Client: How does a nanobody grip a site where exposed charges, greasy side chains and bare backbone lie close together? My target is the ribonuclease VapC from Actinomycetota.

Target sequence: MELRDAGARRWLLLDKSALARSGRLDPALGSPCLCAITRLEMLYSARSADAYEQLETELDVFHELSIDAETIAIARTAQRELAAQAHHRVPIPDLLIAACAQQHQAALLHLDRHYDVLARVLAFTPLRLEPRSPAVGG

Starting nanobody: EVQLVESGGGLVQPGGSLRLSCTASGMDSDDNIMGWYRQAPGNQRELAATINSRGYTYYADSVKGRFTISRDKNTVYLQMNSLKPEDTAVYYCHLVIPEDRTYAYEYWGQGTQVTVSS

Computed backbone of the complex, before any changes:
């Protein structure tokens, strides 16, 4: 795979599972970033106040795509369209992350089948990770 | 035009230390992310450490506690202590400049070799 010396790269929006693997991501896929939903989901999993603060500081390194009124409008339209297919019961975090990806024209790196459902009504580039390998640290 | 100039690589014994530096010239941005990726022969390039303009840092698990990333405006440093043979790799300076809500600009250095062997 050829790495570029310079150039515009689309954002690569990470969901929770992709963020956990961000240190091993192929840089040719795009420039990694978060949105507020990814941040909250990662922080939700912290088991102590100290772990929460450490993770919060680590996440602050990433660029963050906005969640705003446009994101919500996109998400509501997508949910309504899924309801016409009897599939509107996708998790709210996934809906908002996918809406954010469409709004910013970002690729979305994920391990979750819900994004296949969301791709029926939203225009984003889904990039599915292979199942996670055991961590190499430790 | 943006250019990244790296230095500080070399040959060191296990347990030794090296300090890498990278200066970004031609950059007109107060909001950017700099860091170091590394690539051993036959492997995919992987993140070692990254730091943004506000000083927040992120480290790969394999280097936590041994490597320290820091910056002075447009120059990023990687202090590598307690080096192991598995740290042997070409280390690439990396810069991301968010341009707008849809795109970032990404730049890479030429790479500097770090070799850890007896």

Consultant: It has to cover the nonpolar surface while giving partners to any polar groups it cuts off from water. Every structure and outcome we discuss is computed, not measured. Residues are numbered sequentially along each chain, without an antibody numbering scheme.

Client: Take Y56E. The binder's Tyr56, in CDR2, rests against Thr57 and Asp60 on a target helix.

Consultant: Predicted binding is reduced, and no reliable binding pose emerges. Glutamate probably gives up the ring's packing while bringing a negative charge close to Asp60. We keep the starting design.

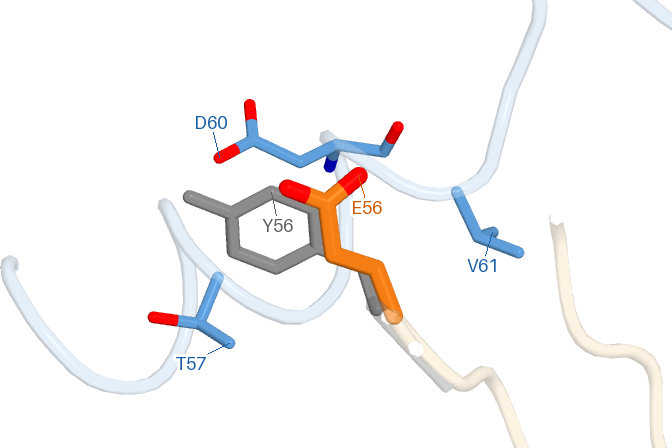
Y56E beside target Thr57, Asp60 and Val61, with the old side chain gray, the new one orange and target residues blue. Each close-up shows one of several predicted models, with close polar atoms joined by dashes; the text follows the consensus of the predictions, so the two can differ.

Client: What about Y58R? Tyr58, also in CDR2, hydrogen-bonds to the target's Ser22 and lies against its Val61.

Consultant: This improves predicted binding. Arginine keeps both contacts and also reaches the target's Phe62. Its long, flexible chain likely fits along the nonpolar surface while its tip still donates a hydrogen bond. This mutant becomes the best design so far.

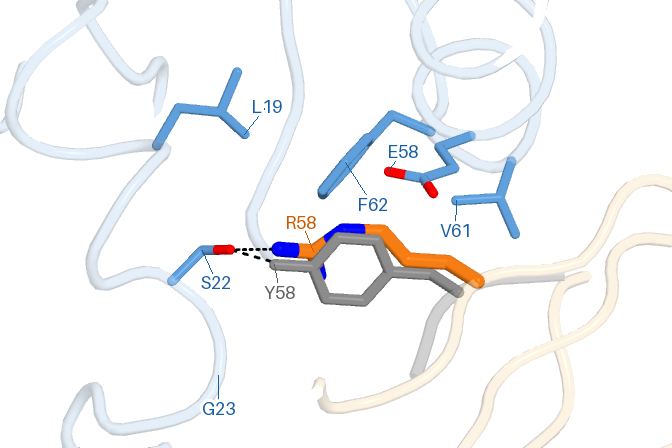
Y58R with target Leu19, Ser22, Val61 and Phe62.

Client: And N52F? Asn52 in CDR2 hydrogen-bonds to the backbone of target Asp60 and touches Val61.

Consultant: Predicted binding is greatly reduced, with no trustworthy pose. Phenylalanine's side chain cannot make that hydrogen bond, and it may be too bulky so near the helix. Asn52 stays.

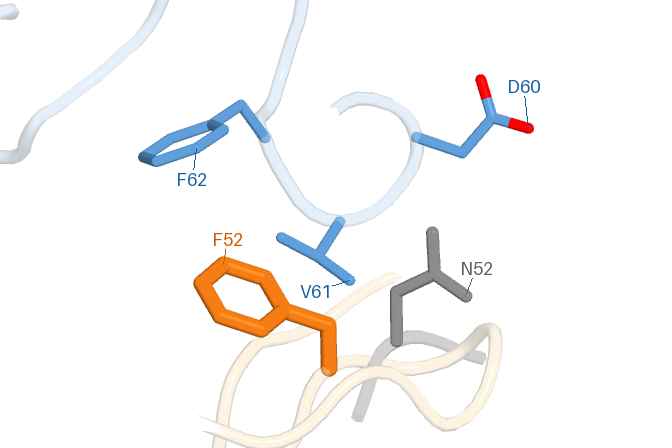
N52F near target Asp60, Val61 and Phe62.

Client: How does R58Y+A104L fare? Arg58 contacts the target's Ser22, Val61 and Phe62. Ala104, in CDR3, pairs backbone to backbone with target Arg9 and touches Trp11.

Consultant: The pair reduces predicted binding and is dropped. Tyrosine contacts the same residues as arginine, while leucine keeps the backbone bond and adds packing on Arg9 and Ser31. Undoing the helpful Y58R could account for the loss, so leucine's own effect is unclear.

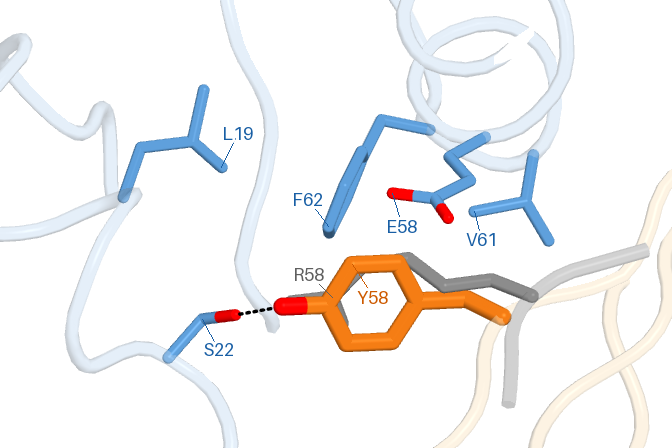
R58Y with target Ser22, Val61 and Phe62.

Client: Suppose R58A replaces that arginine lying on target Ser22, Val61 and Phe62.

Consultant: Then predicted binding is sharply reduced, and the complex has no dependable pose. A methyl group presumably cannot span that patch, and it offers no hydrogen bond. We retain arginine.

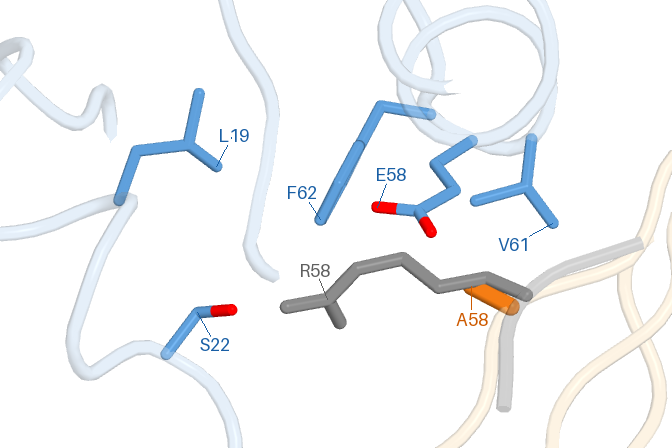
R58A facing target Ser22, Val61 and Phe62.

Client: What of I33M+R54H? Ile33 in CDR1 only grazes the target's Val61 and His63, and Arg54 in CDR2 now just brushes its Asp60.

Consultant: Predicted binding is essentially unchanged. Methionine grazes the same residues, and histidine makes no lasting contact. Both positions seem peripheral in this pose, and neither substitution is kept.

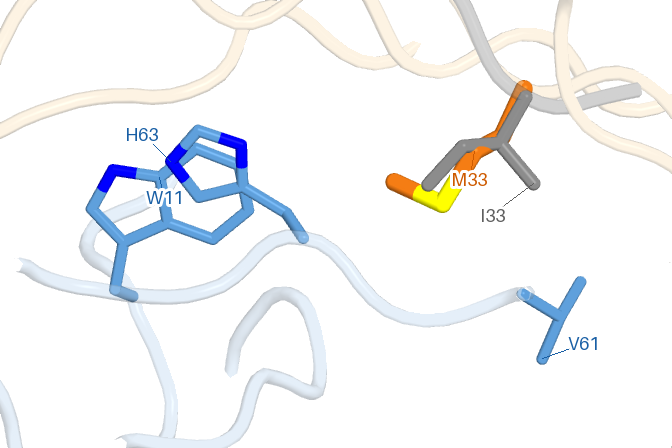
I33M near target Trp11, Val61 and His63.

Client: Consider I33Y+A104P. Ile33 again hardly meets the target, while Ala104 has its backbone bond to target Arg9 and its contact with Trp11.

Consultant: This mutant has reduced predicted binding. Tyrosine packs on the target's Phe62 and His63 and hydrogen-bonds to the latter, while proline keeps a backbone bond to Arg9. Elsewhere, binder Asn52 leaves Val61, and binder Lys64 loses its salt bridge to target Glu58. The local gains may come at the expense of the wider fit, so we keep neither.

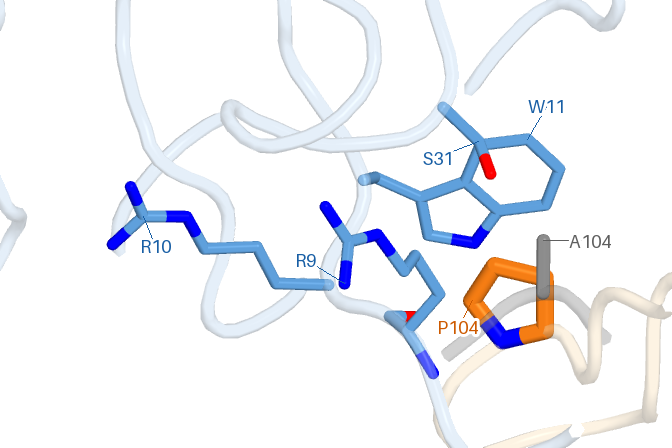
A104P against target Arg9, Arg10 and Trp11.

Client: And T102N+E106I in CDR3? Thr102 makes a backbone bond with target Trp11. Glu106 makes one with Gly7, lies on Arg9 and hydrogen-bonds to Ser31.

Consultant: Together they improve predicted binding, and both are carried forward. Asparagine rests on the target's Gln105 instead of bonding to Trp11. Isoleucine keeps the Gly7 bond and packs on Arg9 and Ser31. Branching near the backbone favors an extended chain, which may suit pairing with this target strand, but I cannot divide the credit.

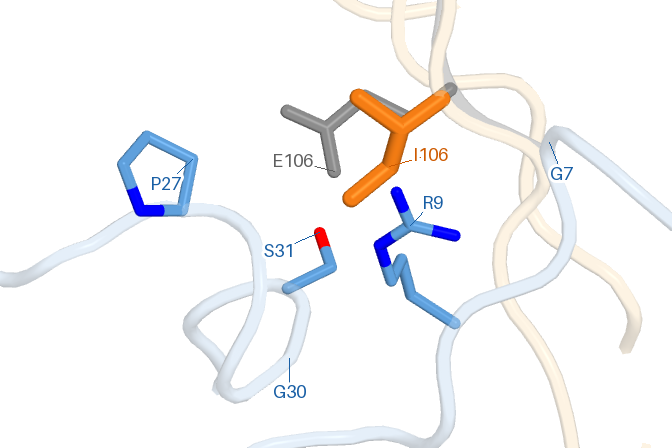
E106I with target Gly7, Arg9 and Ser31.

Client: What does Y103T do? The binder's Tyr103 now leans on target Arg9.

Consultant: It reduces predicted binding. Threonine only skims Arg9 and Trp11, probably lacking the reach and broad face of the ring. Tyrosine remains.

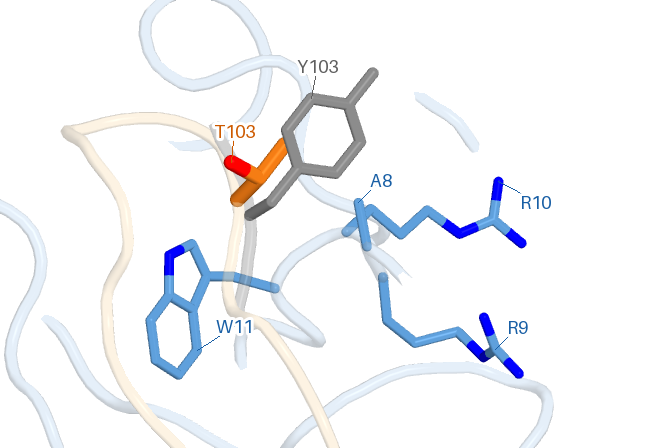
Y103T near target Ala8, Arg9 and Trp11.

Client: How about R58A on this background? Binder Arg58 now packs on the target's Leu19, Val61 and Phe62 and forms a salt bridge with the target's Glu58.

Consultant: Predicted binding is reduced, though less steeply than before. Alanine holds only Val61, so the lost packing and charge pairing are likely causes. A pose survives this time, perhaps supported by the altered CDR3, but arginine stays.

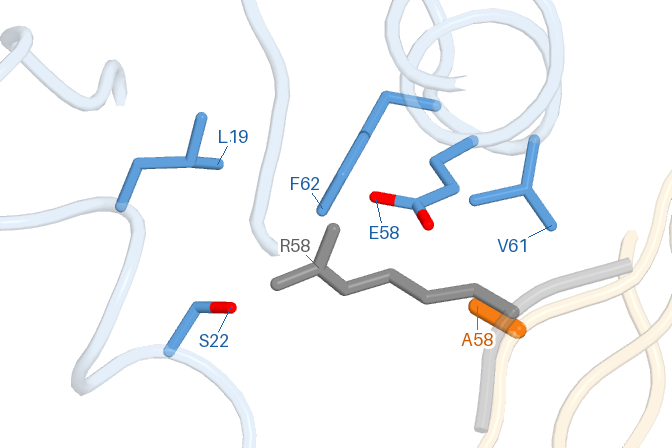
R58A with target Leu19, Glu58, Val61 and Phe62.

Client: Take Y103E+I106E. Both current residues pack on target Arg9, and Ile106 also touches Ser31 and bonds to the Gly7 backbone.

Consultant: Here predicted binding is reduced, and the pose shifts. Glu106 keeps the backbone bond and forms a salt bridge with Arg9, but Glu103 makes only glancing contact. An exposed charge pair may not repay the lost packing, since water already serves both charges well. Neither substitution is adopted.

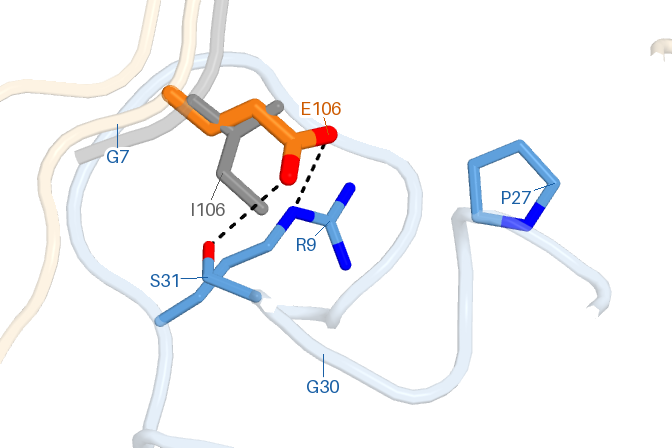
I106E beside target Gly7, Arg9 and Ser31.

Client: And R58A+Y103T? Arg58 spans the target's Leu19, Glu58, Val61 and Phe62, while Tyr103 lies on its Arg9.

Consultant: Predicted binding is greatly reduced, leaving no credible pose. Each substitution is harmful alone, and together they probably loosen both CDR2 and CDR3. The best design so far stands.

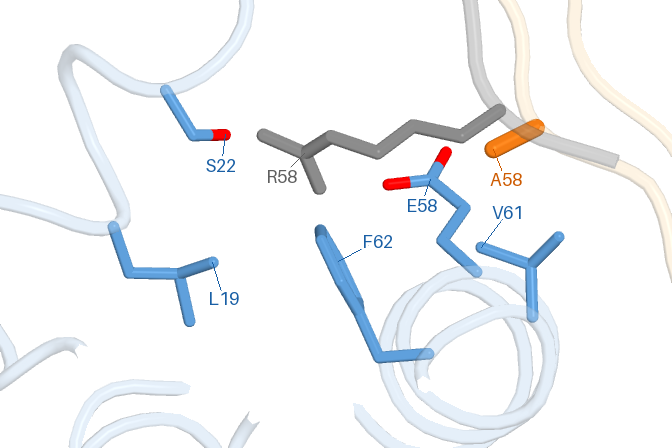
R58A amid target Leu19, Glu58, Val61 and Phe62.

Client: What happens with I51S+I106W? Ile51 in CDR2 scarcely touches target Val61. Ile106 sits on Arg9 and Ser31, with its backbone bonded to Gly7.

Consultant: There is a large reduction in predicted binding, so both are discarded. Tryptophan keeps those contacts, adds the target's Pro27 and Pro32 and hydrogen-bonds to Ser31. Serine still grazes Val61, and binder Tyr56 loses its contact there. The contacts do not explain so large a drop. Position 51 usually faces into a nanobody's core, so serine might unsettle CDR2, or tryptophan might crowd the interface.

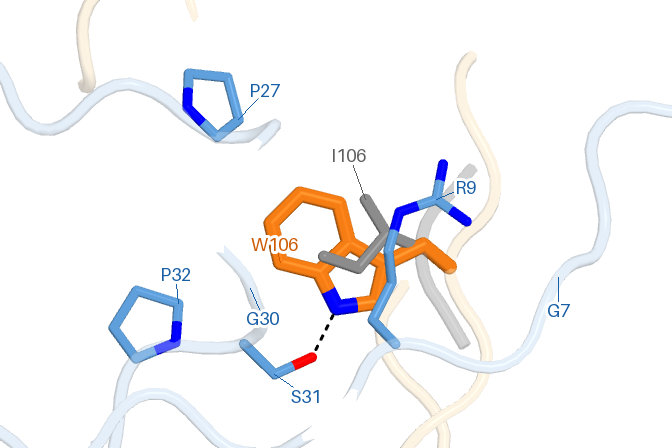
I106W with target Arg9, Pro27, Ser31 and Pro32.

Client: And Y56W? Tyr56 currently covers the target's Thr57, Asp60 and Val61.

Consultant: Predicted binding is reduced. Tryptophan retains Thr57 and Asp60 but misses Val61, which suggests that ring shape matters as well as aromatic character. We keep tyrosine.

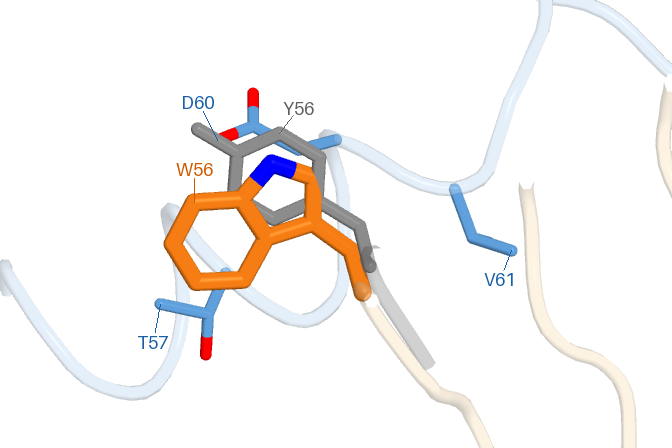
Y56W over target Thr57, Asp60 and Val61.

Client: What about N102Y, where the binder's asparagine touches target Gln105?

Consultant: That leaves predicted binding about the same. Tyrosine touches the target's His104 as well, but the extra contact apparently adds little. Asparagine stays.

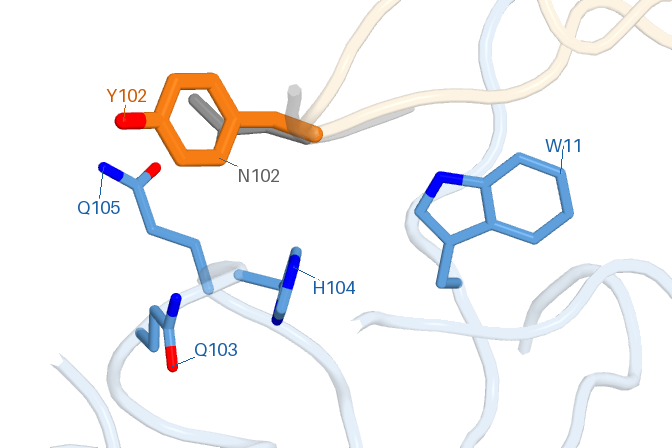
N102Y beside target His104 and Gln105.

Client: Consider Y105L+I106V. The binder's Tyr105 packs on target Arg4 and Ala8. Ile106 contacts Arg9 and Ser31 and bonds to the Gly7 backbone.

Consultant: Predicted binding is improved, making this the best design so far. Leucine keeps Ala8, and valine keeps Arg9 and the Gly7 bond, while the Arg4 and Ser31 contacts disappear. The contacts alone give no reason for the gain. Smaller side chains may let the backbones settle together more easily, though either substitution could be responsible.

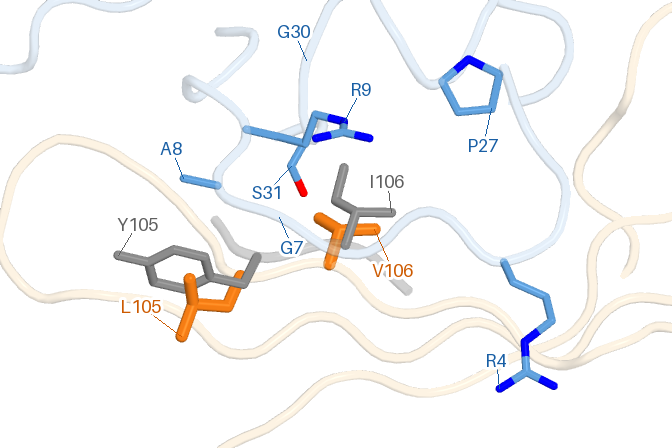
Y105L+I106V along target Arg4, Gly7, Ala8, Arg9 and Ser31.

Client: And N102M? Asn102 now rests on the target's His104 and Gln105.

Consultant: Predicted binding is effectively unchanged, and we leave asparagine in place. Methionine touches the same residues. Together with the tyrosine result, this suggests a tolerant position.

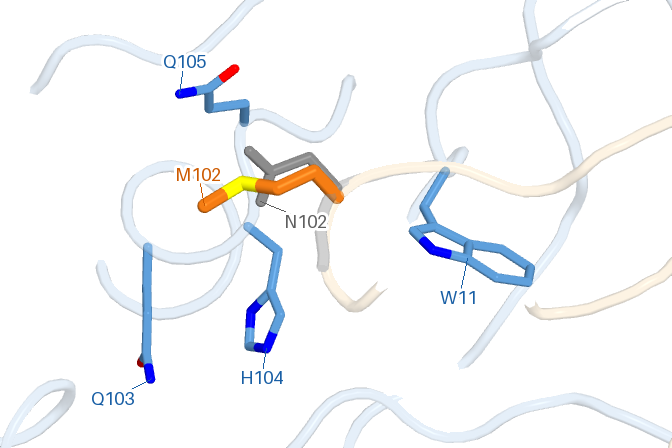
N102M against target His104 and Gln105.

Client: How does Y56L+N102M do? Tyr56 lies on target Thr57 and Asp60, and Asn102 on His104 and Gln105.

Consultant: It greatly reduces predicted binding and is set aside. Methionine keeps its position's contacts, but leucine touches only Asp60. Binder Thr50 and Asn52 also lose Val61, and Arg58 loses a hydrogen bond to the backbone of target Leu19. Since N102M alone is neutral, Y56L is the likely cause, perhaps because the tyrosine ring helps seat all of CDR2.

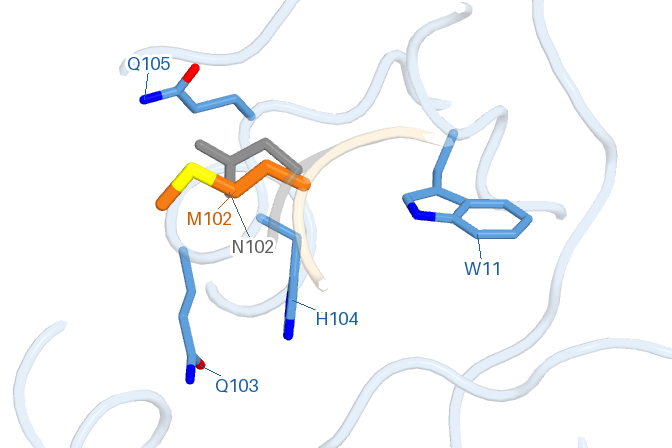
N102M with target Gln103, His104 and Gln105.

Client: Which design comes out best overall?

Consultant: The one carrying Y58R+T102N+Y105L+E106V relative to the start. Its predicted binding is greatly improved, although confidence in the modelled interface is only moderate.

Final nanobody: EVQLVESGGGLVQPGGSLRLSCTASGMDSDDNIMGWYRQAPGNQRELAATINSRGYTRYADSVKGRFTISRDKNTVYLQMNSLKPEDTAVYYCHLVIPEDRNYALVYWGQGTQVTVSS

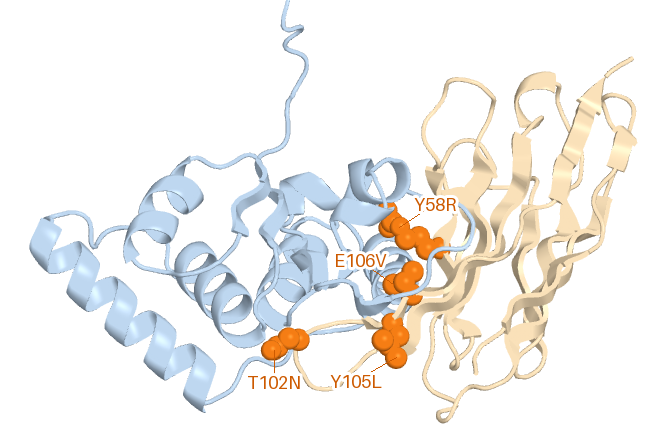
The whole final complex, with the target pale blue, the binder pale orange and side chains that differ from the start shown as orange spheres.

Client: So what does this target want from a binder?

Consultant: The predictions favor a grip on two regions. Around the target's Val61, CDR2 does best with tyrosine at 56 lying on Thr57 and Asp60, asparagine at 52 bonding to the Asp60 backbone, and arginine at 58 reaching across Leu19, Val61 and Phe62 with a hydrogen-bonding tip. Framework Lys64 adds a salt bridge to target Glu58.

Along the target strand from Gly7 to Trp11, they favor CDR3 backbone pairing through Ala104 and Val106, with tyrosine at 103. Modest nonpolar side chains suit 105 and 106, though that evidence comes from paired substitutions. Position 102 accepts asparagine, tyrosine or methionine.

They argue against shortening 58 or 103, putting a bulky ring at 52, or replacing Tyr56 with glutamate, leucine or tryptophan. Mutants with glutamates facing Arg9, or with larger residues at 104 or tryptophan at 106, also fare poorly, though none of those changes is isolated. Added contacts appear to help only when both regions stay well seated.